Nanobody variants against a DUF952 protein

The surface this nanobody covered, on a DUF952 domain-containing protein from Actinomycetes, was a patchwork of loops, helices and strand, mixing aromatic, small nonpolar and charged side chains. Every structure and binding outcome here was computed, and none was measured.

The target sequence: MSVRSAVGHRTLAGMSATILHLAHAADWAAAIASGEYAVSTRGATIEQVGYMHCSFTRQVAGVAEAFYADDPEPLVVLEIDVAALEAAGRTVRVEALDGAPEPFPHIYGGPLPVAAVVSVRGAEIDAQGRFRFSDGS

The starting nanobody: QLQLVESGGGLVQPGGSLRLSCEASGSISSILKMAWYRQAPGKQRELVAWIFNSGRTKYADSVKGRFTISRDNAKNTVYLQMNSLRPEDTAIYYCAALTISNDYGPYHWGKGTPVTVSS

Numbering ran sequentially along each chain. Each variant was made from, and compared with, the baseline, meaning the best nanobody so far.

We began with L98H+Y107L, in the binder's CDR3 loop, where L98 rested on target F67 and Y107 on target A100 and P101. The pair left the nanobody a weaker predicted binder, with no reliable pose. A polar histidine may have suited the F67 ring less well than leucine.

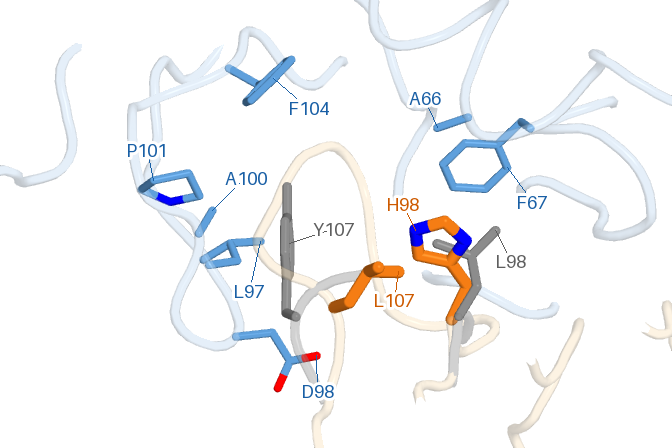
L98H+Y107L overlaid on the baseline pose, with old side chains gray, new ones orange, and target residues, including F67, A100 and P101, blue. In every panel, a dashed line is a polar contact in that particular model; some don't hold up in repeat predictions, and the text doesn't count them.

Next came D103P+Y104F. Binder D103 hydrogen-bonded to target H53 and H106, while binder Y104 lay against target V63 and F104. Versus the baseline, predicted binding was far weaker. The pose was uncertain, but proline had no carboxylate to offer those histidines, a plausible cost.

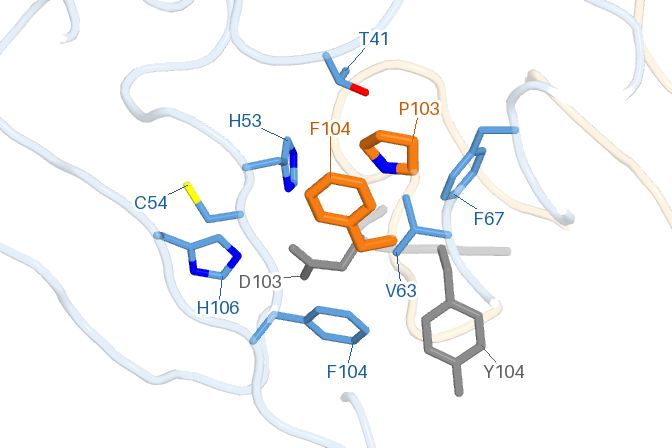
D103P+Y104F beside target H53, V63, F104 and H106.

K33V+W50R changed a CDR1 lysine that hydrogen-bonded to the backbone of target A66, and a CDR2 tryptophan that covered target A69 and D70. The bottom line was much poorer predicted binding. No dependable pose emerged. Losing either the lysine's hydrogen bond or the broad ring could have been responsible.

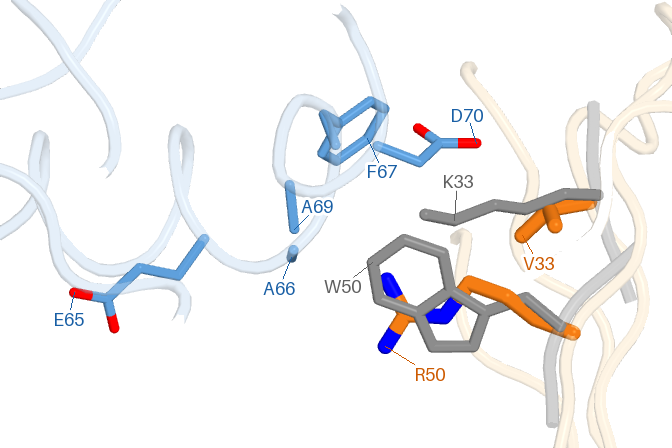
K33V+W50R overlaid on the baseline pose, near target A66, A69 and D70.

F52Q+D103Y replaced the ring lying on target R42 and the aspartate bridging the target histidines. It left the nanobody a far weaker binder in the prediction, without a clear placement. Tyrosine was probably a poor substitute for a short, charged side chain, though F52Q may have contributed.

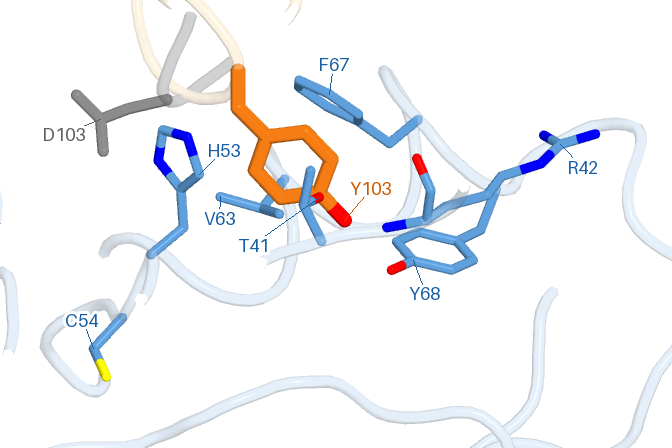
D103Y overlaid on the baseline pose, near target T41, H53 and C54.

In K58D+Y107H, the old lysine had no consistent target partner, and the old tyrosine touched target A100 and P101. Against the baseline, this variant was predicted to be weaker. Its pose was unresolved, and the contacts did not reveal whether the charge reversal or the ring change mattered.

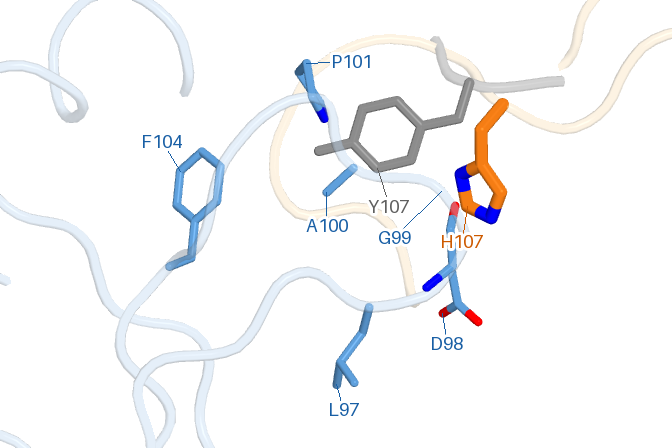
Y107H beside target D98, A100 and P101.

D103N+Y104F revisited the aspartate at target H53 and H106, and the tyrosine at target V63 and F104. The upshot was far poorer computed binding, with no trustworthy pose. Both mutations roughly preserved shape, suggesting that the negative charge, the tyrosine hydroxyl, or both were important.

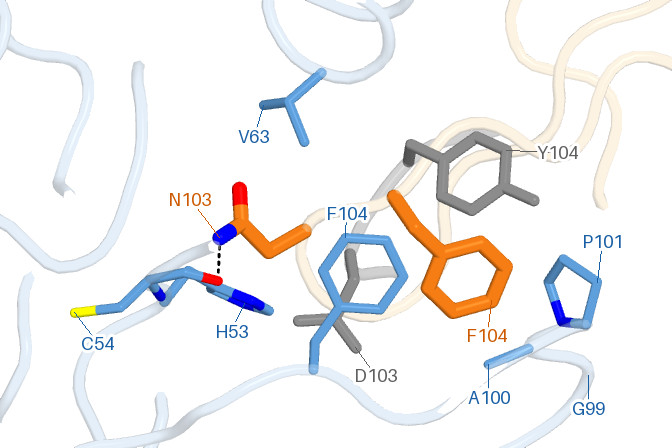
D103N+Y104F beside target H53, V63 and F104.

W50N+F52Y altered the CDR2 rings, the first on target A69 and D70, the second on target R42. This left a weaker predicted binder that could not be placed with confidence. Asparagine presumably covered less surface than tryptophan, although the added hydroxyl could also have interfered.

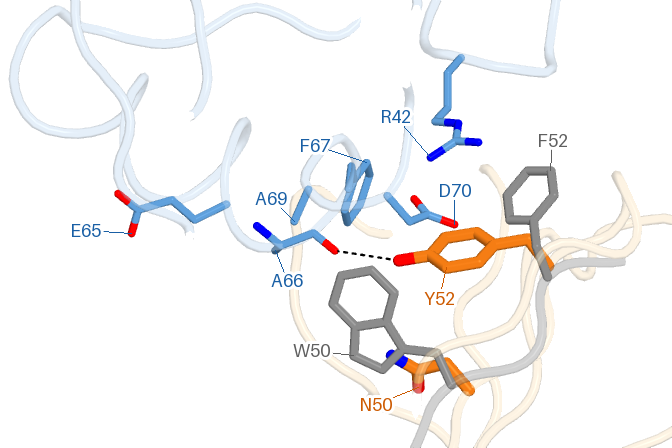
W50N+F52Y beside target R42, A69 and D70.

Then came R56K+S101Y. Binder R56 grazed target D70 and P72, while S101 hydrogen-bonded to target D98 and, through the backbone, to target Y51. Versus the baseline, predicted binding was stronger, and both mutations were carried forward. K56 only brushed D70. Y101 gave up the D98 bond, kept the backbone bond and settled against target V49. That added nonpolar packing seemed the likeliest explanation, but neither mutation was tried alone.

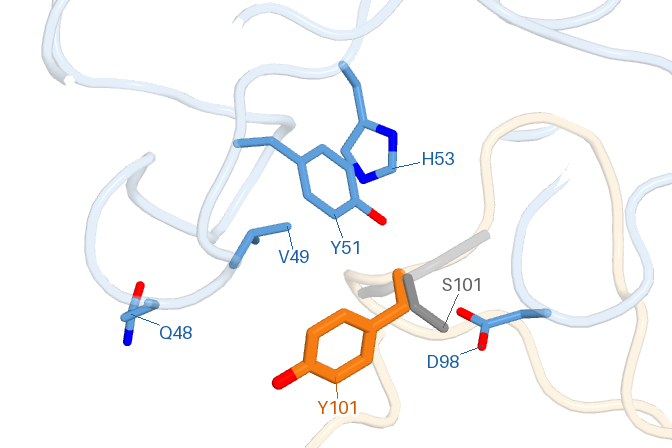
S101Y beside target V49, Y51 and D98.

N102S+D103P changed an asparagine that skimmed target H53 and F67, along with the histidine-binding aspartate. The bottom line was much poorer modelled binding, and the pose was unreliable. As before, proline removed the carboxylate, and it may also have distorted the loop.

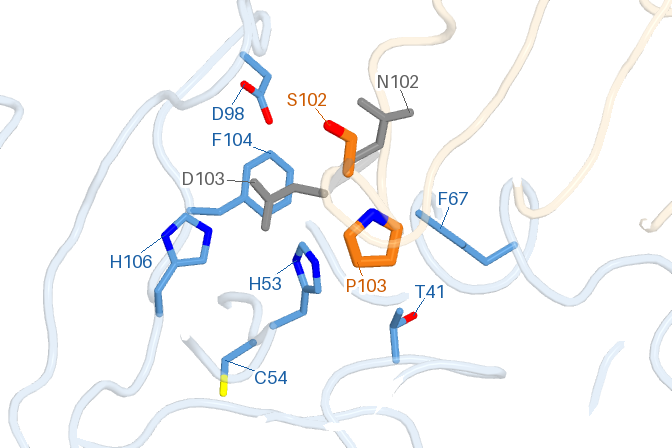
N102S+D103P overlaid on the baseline pose, near target H53, F67 and H106.

With G105P+Y107F, the old glycine lay just within reach of target A66 and F67, and the old tyrosine sat on target A100 and P101. The pair left the nanobody a stronger predicted binder and joined the baseline. P105 pressed against A66, while F107 held no lasting contact. Proline may have helped by filling space or stiffening the loop, though its share was not isolated.

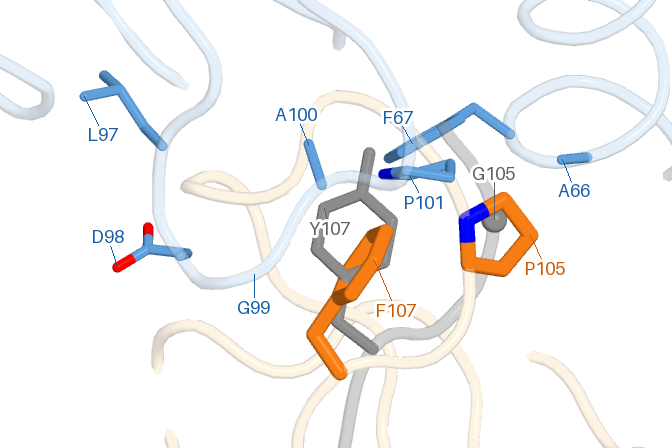
G105P+Y107F beside target A66, F67, A100 and P101.

P105W+F107G replaced that proline on target A66 and the unengaged phenylalanine. Compared with the baseline, computed binding was stronger, so both mutations were kept. W105 also lay on A66, and G107 lightly touched target D98. The contacts changed too little to explain the gain, though tryptophan might have covered the helix more fully.

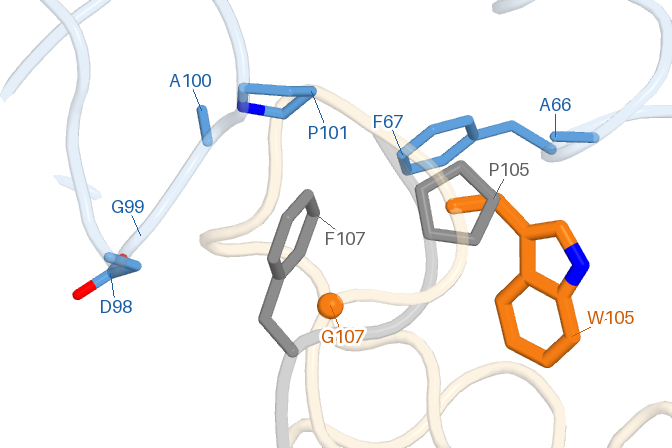
P105W+F107G beside target A66, F67 and D98.

Y101S+D103F returned the tyrosine on target V49 to serine and replaced the aspartate at target H53 and H106. The result was far poorer predicted binding, with no convincing pose. Serine had been tolerated in the starting design, so suspicion fell mainly on phenylalanine, whose ring could not reproduce the aspartate's hydrogen bonds.

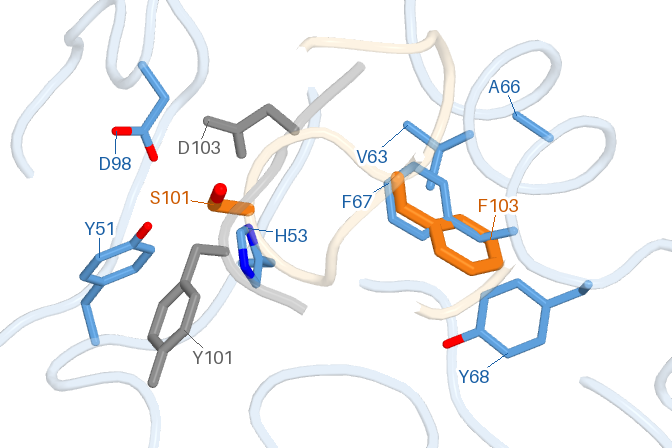
Y101S+D103F overlaid on the baseline pose, near target Y51, H53 and D98.

Next was F52H+I100V. In this baseline, binder F52 rested on target F67, A69 and D70. Binder I100 touched target A44 and V49, with a backbone hydrogen bond to target H53. The mutations left a far weaker predicted binder of uncertain placement. A more polar ring and a shorter side chain could each have eroded nonpolar packing.

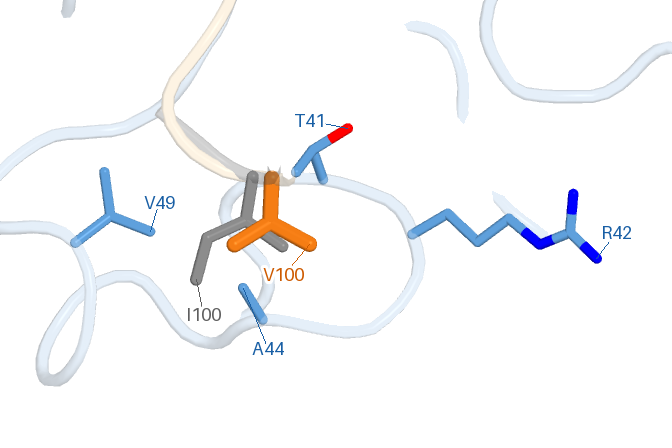
I100V beside target R42, A44 and V49.

F52L+S54R changed the same ring on target F67, A69 and D70, plus a serine hydrogen-bonded to D70. Against the baseline, modelled binding was far weaker. L52 kept A69 and D70 but lost F67. R54 lay against D70, with a backbone hydrogen bond to it, and came close to target R42, while binder K56 gained packing on A69. Repulsion between the arginines and the lost aromatic contact probably outweighed the additions.

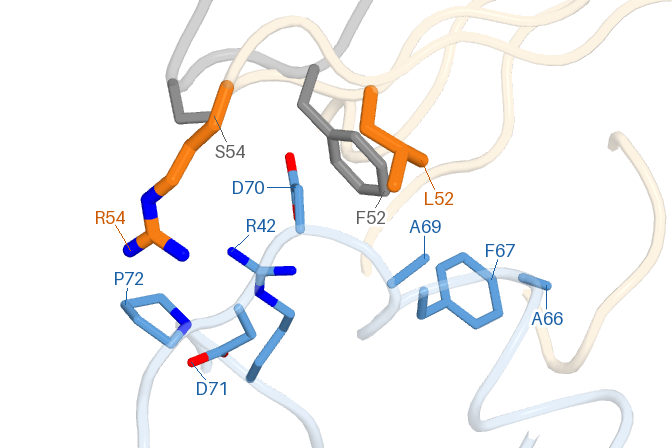
F52L+S54R beside target R42, F67, A69 and D70.

F52W+Y104W enlarged the ring on target F67, A69 and D70, and the tyrosine that by now touched target P101 and F104. The bottom line was much poorer predicted binding. W52 met target A66, F67 and D70, hydrogen-bonding to D70, and W104 met target G62 and F104. Binder W50 lost its contact with A69. The bulkier rings may have disturbed the surrounding fit despite making contacts of their own.

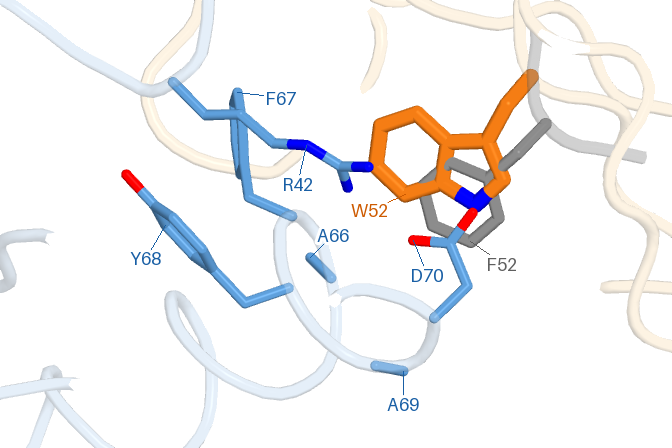
F52W beside target A66, F67, A69 and D70.

The best design overall carried R56K+S101Y+G105W+Y107G. It was predicted to bind far better than the start, with a confidently modelled interface.

Its sequence: QLQLVESGGGLVQPGGSLRLSCEASGSISSILKMAWYRQAPGKQRELVAWIFNSGKTKYADSVKGRFTISRDNAKNTVYLQMNSLRPEDTAIYYCAALTIYNDYWPGHWGKGTPVTVSS

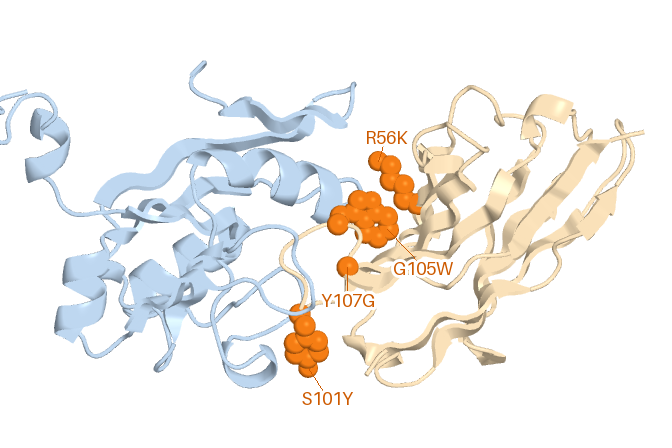
The final complex, with the target pale blue, the binder pale orange, and side chains differing from the start as orange spheres.

So what did this target want? In CDR3, the predictions favored aspartate at 103, facing target H53 and H106. Every variant replacing it fared far worse, though always with a second mutation. Around it they favored aliphatic L98 on target F67 and I100 on target A44 and V49, with aromatic Y101 on target V49, Y104 on target P101 and F104, and W105 on target A66. Binder position 107 needed no ring in that setting.

In CDR1 and CDR2, they favored nonpolar L32, W50 and F52 over the patch formed by target F67 and A69, edged by hydrogen bonds from K33 and K56 to the target backbone and from S54 to target D70. Within the limits of paired mutations, they argued against losing the charge at binder position 103, shrinking W50 or I100, replacing F52 or Y104, and placing a positive charge beside target R42.